# Tuning a minibinder against UPF0102 protein ENI99_09090

The target is UPF0102 protein ENI99_09090 from Gammaproteobacteria.

Target sequence: MPLPADAGARAEETARLFLERQGLRLVERNYRCRLGEIDLIMRDGATLAFVEVRYRRRSGFGSPAESITAAKQRRIIAAAMHFLQWKQGRKPPPCRFDVLAIAGKETQNIDWIKDAFQADF

Starting binder sequence: ELTPEEIREEFRRRFRALLRFLLDAFEEILKNSDDGEAFEEMEEWLEVFEGYFKRLIERYREKFEEAAR

All structures and binding effects here are computed rather than measured, and they may be mistaken.

## Round 1

In the binder, Phe21 rests against target Arg74, Ile77 and Phe121, Glu41 pairs with target Arg75, and Tyr52 contacts target Met81. Might the F21H+E41Q+Y52E variant be expected to bind more poorly?

Result: Yes, far poorer binding is expected than for the start. No reliable pose emerges, perhaps because polar replacements undermine hydrophobic packing.

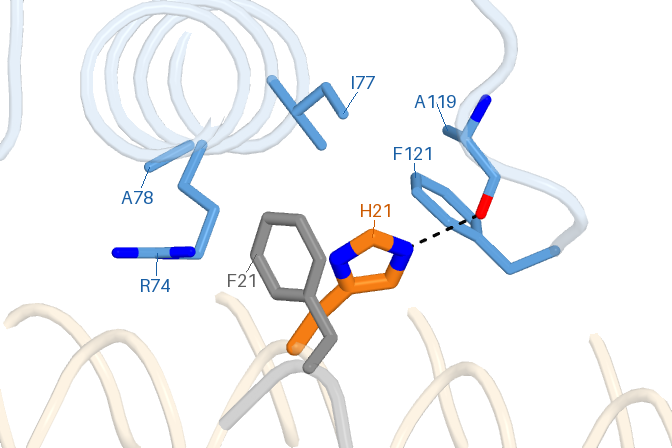
F21H near target Arg74, Ile77 and Phe121, with the old side chain gray, the new one orange and target residues blue. Dashes in these pictures mark polar contacts in a single prediction; only those that persist from model to model count as bonds in the text.

## Round 2

Binder Asp24 lies against target Arg74, which Ala25 only grazes, while Tyr52 hydrogen-bonds to the target's Met81 backbone. Is binding impaired by D24E+A25I+Y52W?

Result: Yes, predicted binding is impaired. Ile25 reaches target Leu35 and Trp52 adds target Leu84 and Phe121, but binder Glu40 and Glu41 lose their salt bridges. The added bulk may disturb the fit.

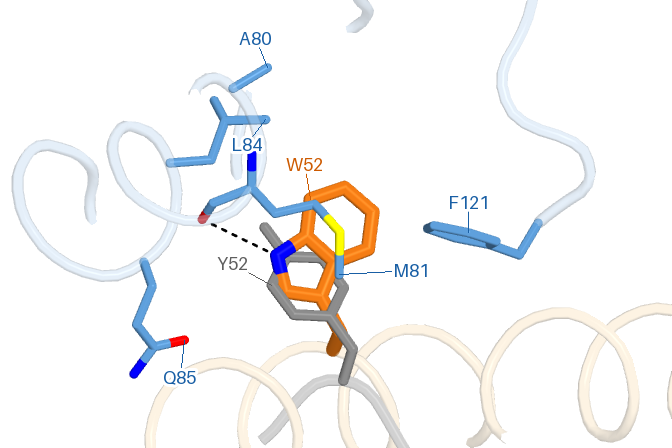
Y52W beside target Met81, Leu84 and Phe121.

## Round 3

Binder Arg14 brushes target Phe121, Ala25 grazes target Arg74, and Tyr52 meets target Met81. Would you expect R14K+A25M+Y52F to help the binder engage?

Result: No, modelled engagement seems unaffected. Met25 contacts target Leu35 and Ala78, and Phe52 gains target Leu84 but loses the backbone hydrogen bond. New packing may offset lost polar contacts.

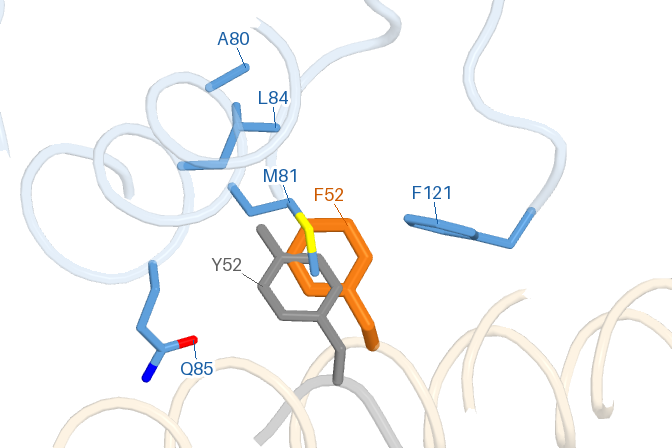
Y52F beside target Met81 and Leu84.

## Round 4

Binder Asp24 touches target Arg74, Trp45 lies against target Leu35, Arg75 and Ala78, and Ile57 makes no lasting target contact. Does D24E+W45L+I57V reduce affinity?

Result: No, it raises predicted affinity, and all three replacements enter the running best. The longer Glu24 forms a salt bridge with target Arg74, while Leu45 keeps only target Leu35. A smaller residue at 45 may let the second helix settle better, though no replacement is tested alone.

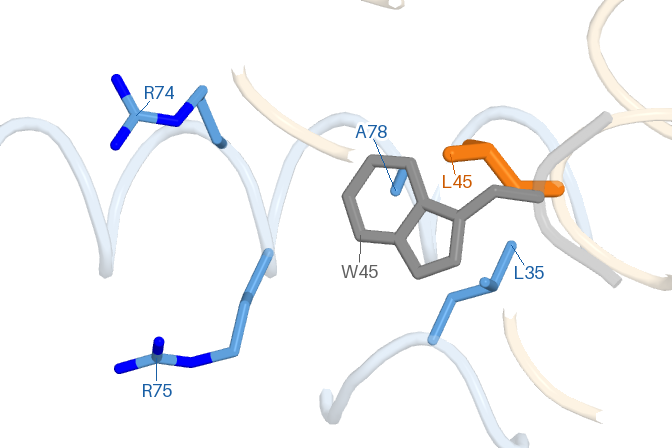
W45L among target Leu35, Arg75 and Ala78.

## Round 5

Binder Ala17 touches target Asp120 and Phe121. Glu40 and Glu44 pair with the target's loop residue Arg34, and Glu44 also hydrogen-bonds to target His82. Might A17I+E40W+E44V be expected to weaken binding?

Result: Yes, much weaker binding is expected. All three positions still touch the target, but those polar bonds vanish, suggesting that hydrophobic contact is a poor substitute here.

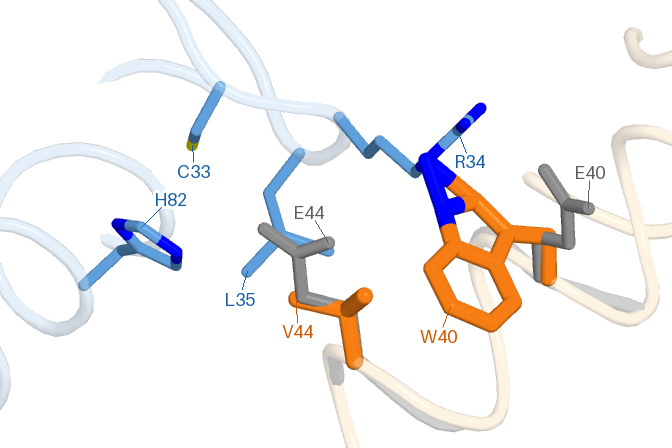
E44V and E40W near target Arg34, Leu35 and His82.

## Round 6

On the binder's second helix, Glu44, Leu45 and Val48 all touch target Leu35, with Val48 also meeting target Met81 and His82. Is binding impaired by E44I+L45I+V48F?

Result: Yes, severely, according to the prediction, which finds no dependable pose. Lost polar bonds at 44 or crowding at 48 could be responsible.

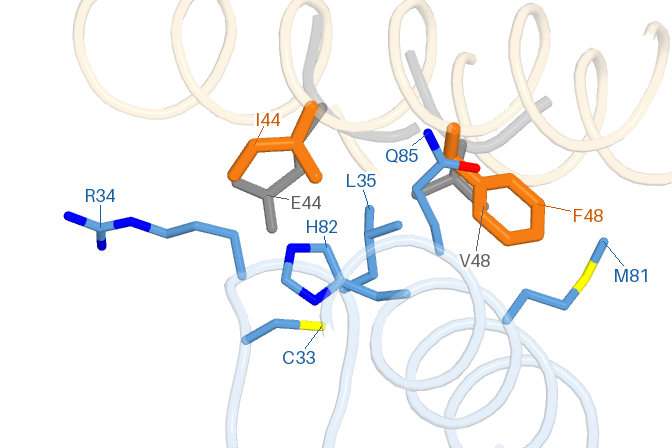
E44I and V48F near target Leu35, Met81 and His82.

## Round 7

Binder Arg12 has no stable target partner, whereas Glu24 forms a salt bridge with target Arg74. Would you expect R12I+E24D to help engagement?

Result: No, predicted engagement is about the same. Asp24 loses the bridge but still touches target Arg74, so a nearby negative charge may suffice.

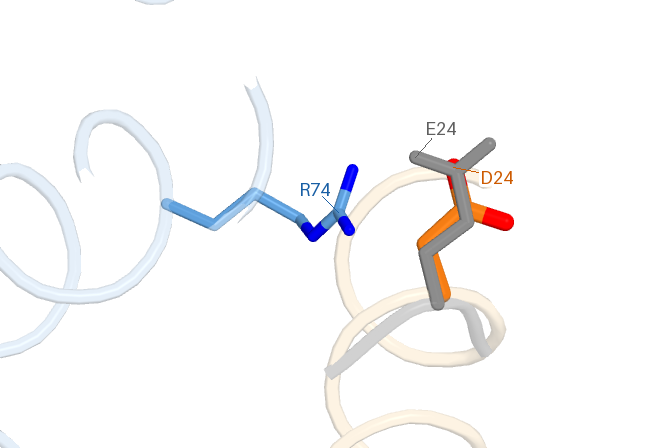
E24D beside target Arg74.

## Round 8

The backbone of binder Glu47 hydrogen-bonds to target Gln85, while Tyr52 touches target Met81 and bonds to the target's Phe121 backbone. Does E47L+Y52W reduce affinity?

Result: Yes, it reduces computed affinity. Leu47 merely skims target Gln85 and Trp86, and Trp52 leaves target Phe121, contacting Met81 and Leu84. The lost contacts may together explain the decline.

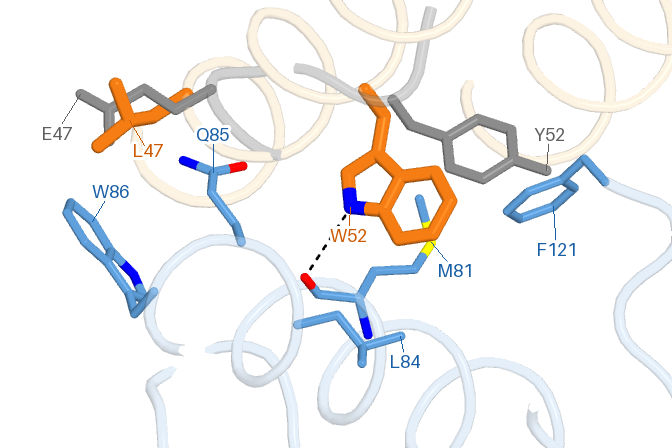
Y52W and E47L near target Met81, Gln85 and Phe121.

## Round 9

Binder Phe21 nestles among target Arg74, Ile77, Ala78 and Phe121, Glu24 pairs with that arginine, and Arg55 brushes target Gln85. Might the F21I+E24R+R55H variant bind more poorly?

Result: Yes, far poorer binding is expected, with no trustworthy pose. Removing the aromatic ring and putting a positive charge beside target Arg74 are both plausible causes.

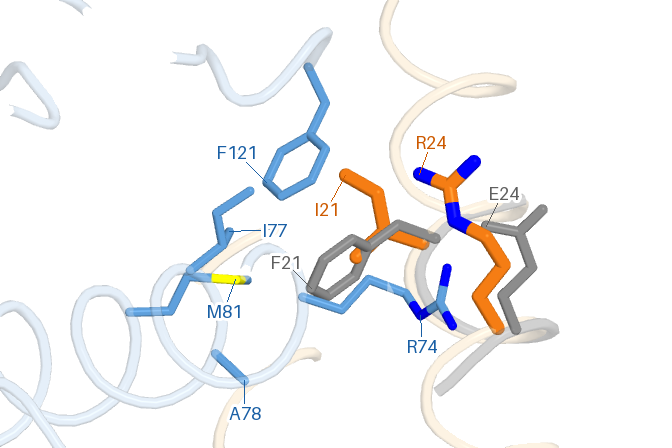
F21I and E24R, laid onto the earlier design's pose, near target Arg74, Ile77 and Phe121.

## Round 10

Binder Ala17 touches target Asp120 and Phe121, Glu28 bridges target Arg74 and Arg75, and Glu47 bonds to target Gln85. Is binding impaired by A17R+E28Q+E47L?

Result: No, predicted binding is preserved. Arg17 keeps the same partners, though Leu47 makes only faint contact. Gln28 hydrogen-bonds to the target's Arg74 and Ala71 backbone, which may compensate for the missing charge.

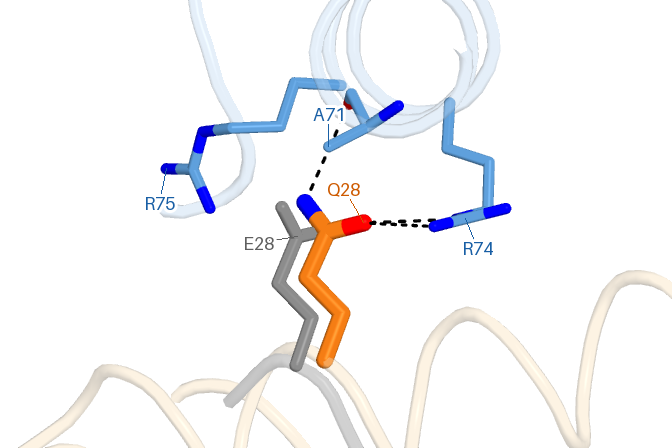
E28Q beside target Ala71, Arg74 and Arg75.

## Round 11

Binder Glu24 and Glu28 both form salt bridges with target Arg74, and Glu28 also reaches target Arg75. Would you expect E24R+E28K to help engagement?

Result: No, it is predicted to hinder engagement greatly, leaving no reliable pose. The target's arginines probably repel the new positive charges.

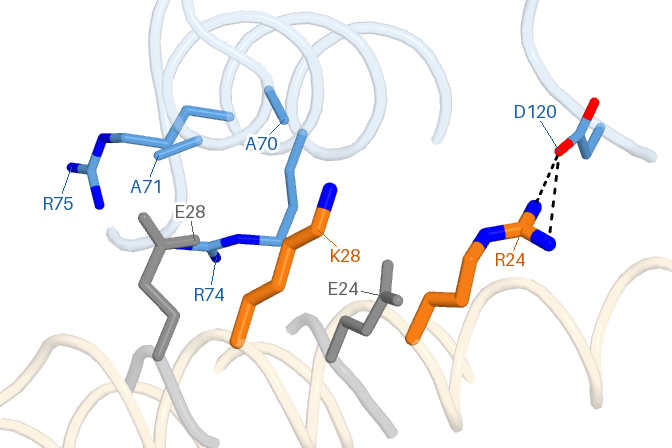
E28K and E24R near target Arg74 and Arg75.

## Round 12

Binder Arg14 lightly touches target Phe121, and Glu24 pairs with target Arg74. Does R14K+E24D reduce affinity?

Result: No, it leaves predicted affinity about as it is. Lys14 settles against target Phe121, and Asp24 again lacks the salt bridge, suggesting that this bond is dispensable.

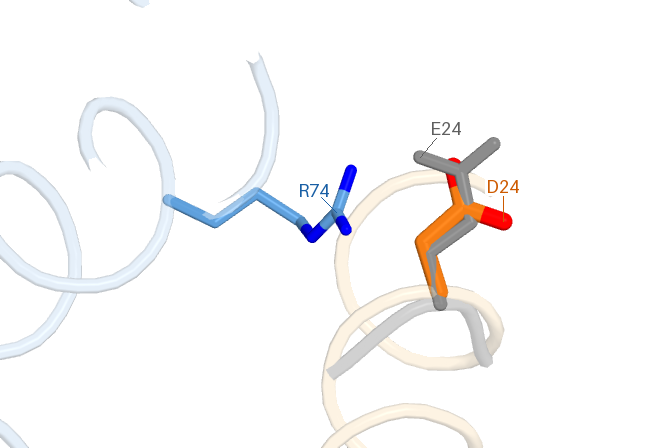
E24D next to target Arg74.

## Round 13

Binder Arg13 hydrogen-bonds to the target's Asp120 backbone, and Glu44 engages target Arg34, Leu35 and His82. Might R13M+E44Q be expected to weaken binding?

Result: Yes, weaker binding is expected. Met13 loses steady contact, while Gln44 hydrogen-bonds to the same three target residues but forms no salt bridge. Either lost charge could matter; the bond from 13 also disappears in rounds 10 and 12 without evident cost.

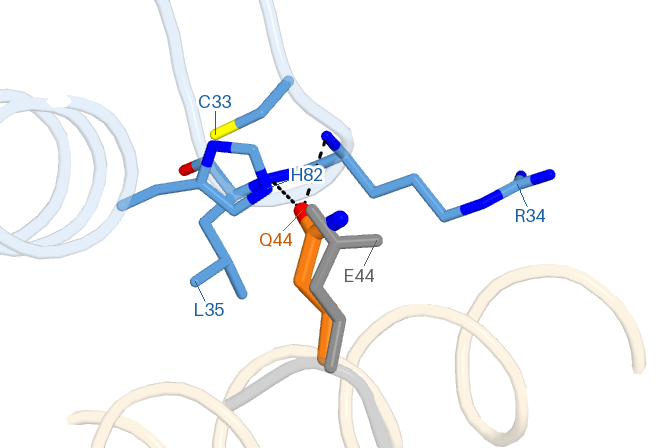
E44Q among target Arg34, Leu35 and His82.

## Round 14

Binder Glu41 leans on target Arg34, and Tyr52 on target Met81 and Phe121. Is binding impaired by E41D+Y52W?

Result: No, modelled binding is preserved. Asp41 forms a salt bridge with target Arg34, and Trp52 touches target Met81, Leu84 and Phe121. The new bridge may offset a cost of tryptophan, which appears in the poorer variants of rounds 2 and 8.

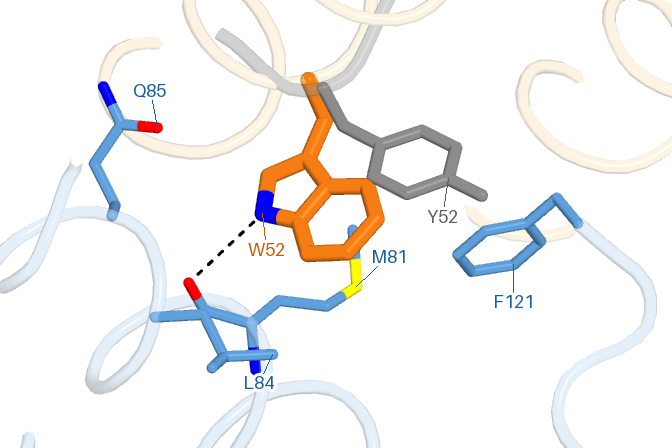
Y52W near target Met81, Leu84 and Phe121.

## Round 15

Binder Phe21 sits among target Arg74, Ile77, Ala78 and Phe121, while Glu41 touches target Arg34. Would you expect F21V+E41Y to help engagement?

Result: No, predicted engagement suffers greatly. Both positions keep their partners, but the binder shifts and its Glu28 loses the bridge to target Arg74. Valine may be too small to fill the ring's space, though Tyr41 could contribute.

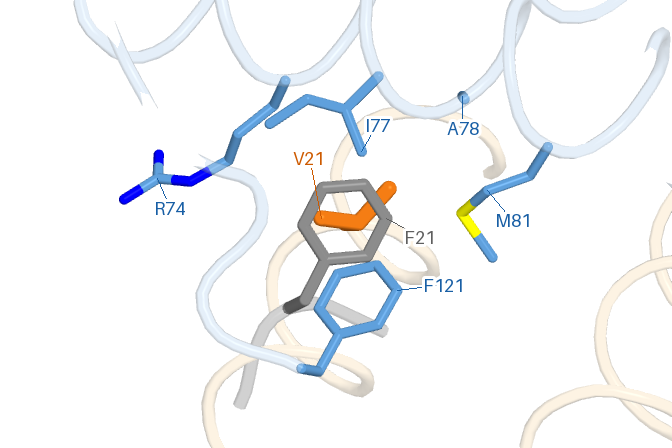
F21V among target Arg74, Ile77, Ala78 and Phe121.

## Round 16

Binder Arg13 bonds to the target's Asp120 backbone, and Ala25 scarcely reaches target Arg74. Does R13K+A25N reduce affinity?

Result: Yes, it reduces predicted affinity. Lys13 holds no steady contact, and Asn25 only grazes target Arg74 and Ala78. An amide without a bonding partner may be costly, but the contacts do not settle the cause.

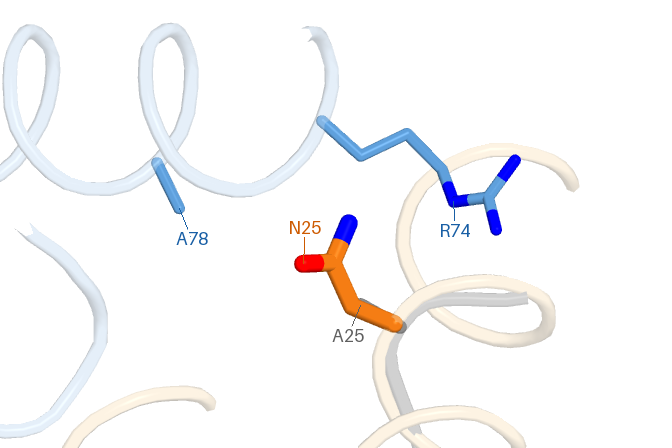
A25N near target Arg74 and Ala78.

## Round 17

Binder Glu44 bonds to target Arg34 and His82, while Glu47 bonds to target Gln85, which Gly51 just brushes. Might the E44Y+E47Y+G51P variant bind more poorly?

Result: Yes, much poorer binding is expected. Tyr44 keeps the bond to target His82 without the salt bridge, Tyr47 loses its hydrogen bond, and Pro51 presses on target Gln85. Proline may strain the helix, and tyrosine may suit position 44 poorly.

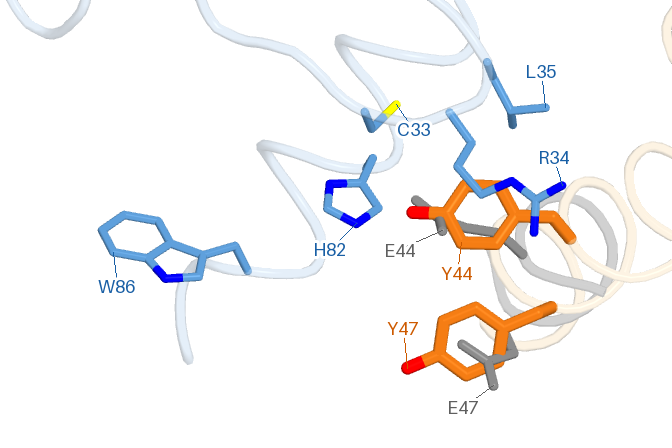
E44Y and E47Y near target Arg34, His82 and Trp86.

## Round 18

Binder Glu41 and Glu44 both contact target Arg34, with Glu44 also touching target Leu35 and His82. Is binding impaired by E41Y+E44Y?

Result: Yes, predicted binding is badly impaired, and no convincing pose forms. Bulky neutral rings probably suit this basic loop less well than carboxylates do.

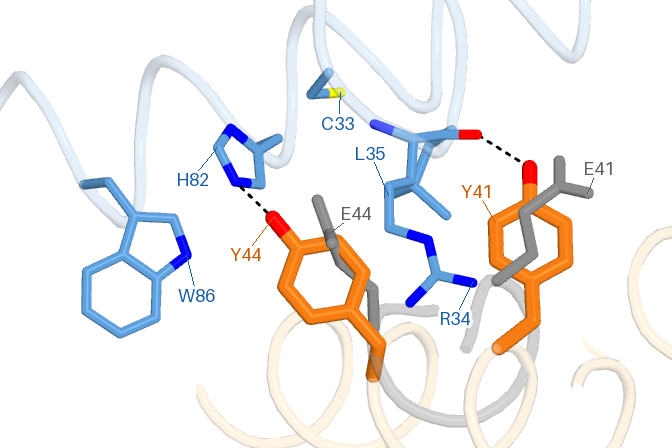
E44Y and E41Y near target Arg34, Leu35 and His82.

## Round 19

Binder Ala25 and Arg55 make only glancing contact with target Arg74 and Gln85, respectively. Would you expect A25L+R55Y to help engagement?

Result: Yes, it is predicted to help, and both replacements join the running best. Leu25 rests against target Arg75 and Tyr55 against target Pro92. Binder Glu41 regains its bridge to target Arg75, while Glu44 trades its salt bridge for a bond to the target's Leu35 backbone. Fuller packing at two underused positions is a likely reason, though their contributions cannot be separated.

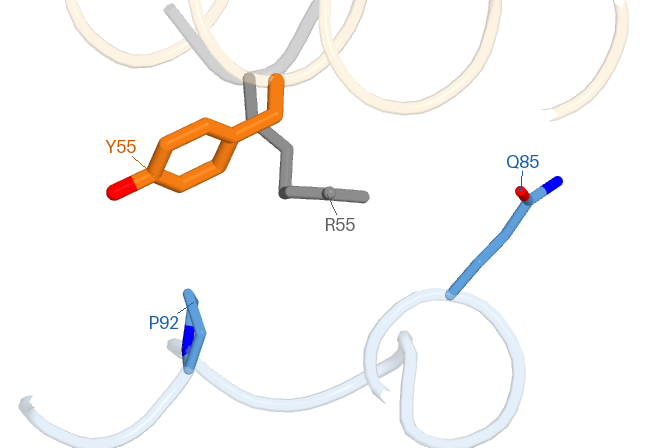
R55Y beside target Gln85 and Pro92.

## What this target wants

The best design overall carries D24E+A25L+W45L+R55Y+I57V and is predicted to bind better than the start, with a confidently modelled interface.

Final sequence: ELTPEEIREEFRRRFRALLRFLLELFEEILKNSDDGEAFEEMEELLEVFEGYFKYLVERYREKFEEAAR

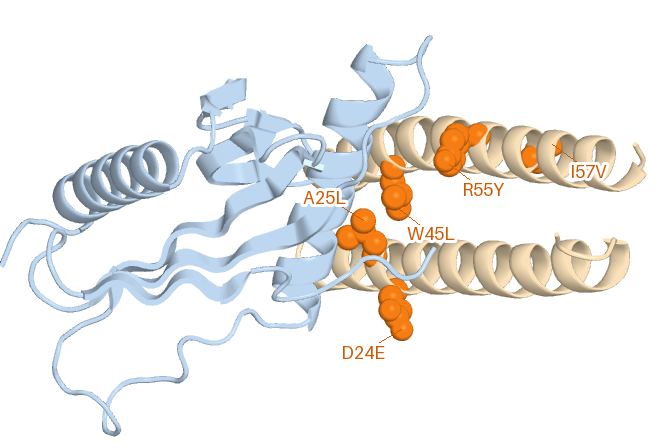
The final complex, with the target pale blue, the binder pale orange and side chains that differ from the start as orange spheres.

On the binder's first helix, the predictions favor phenylalanine at 21, against target Arg74, Ile77, Ala78, Met81 and Phe121. Acidic residues at 24 and 28 complement target Arg74 and Arg75, with aspartate tolerated at 24 and glutamine at 28.

On the second helix, they favor acids at 40, 41 and 44 near target Arg34, and modest hydrophobic residues at 45 and 48 against target Leu35. An aromatic ring at 52 suits target Met81, with no sign that tryptophan improves on tyrosine. Leu25 and Tyr55 are favored as a pair, although other enlargements at 25 come with no gain.

The predictions argue against positive charges at 24 and 28, smaller or polar residues at 21, and replacing Glu44. Each of these is tested only alongside other replacements, so its individual cost remains an inference.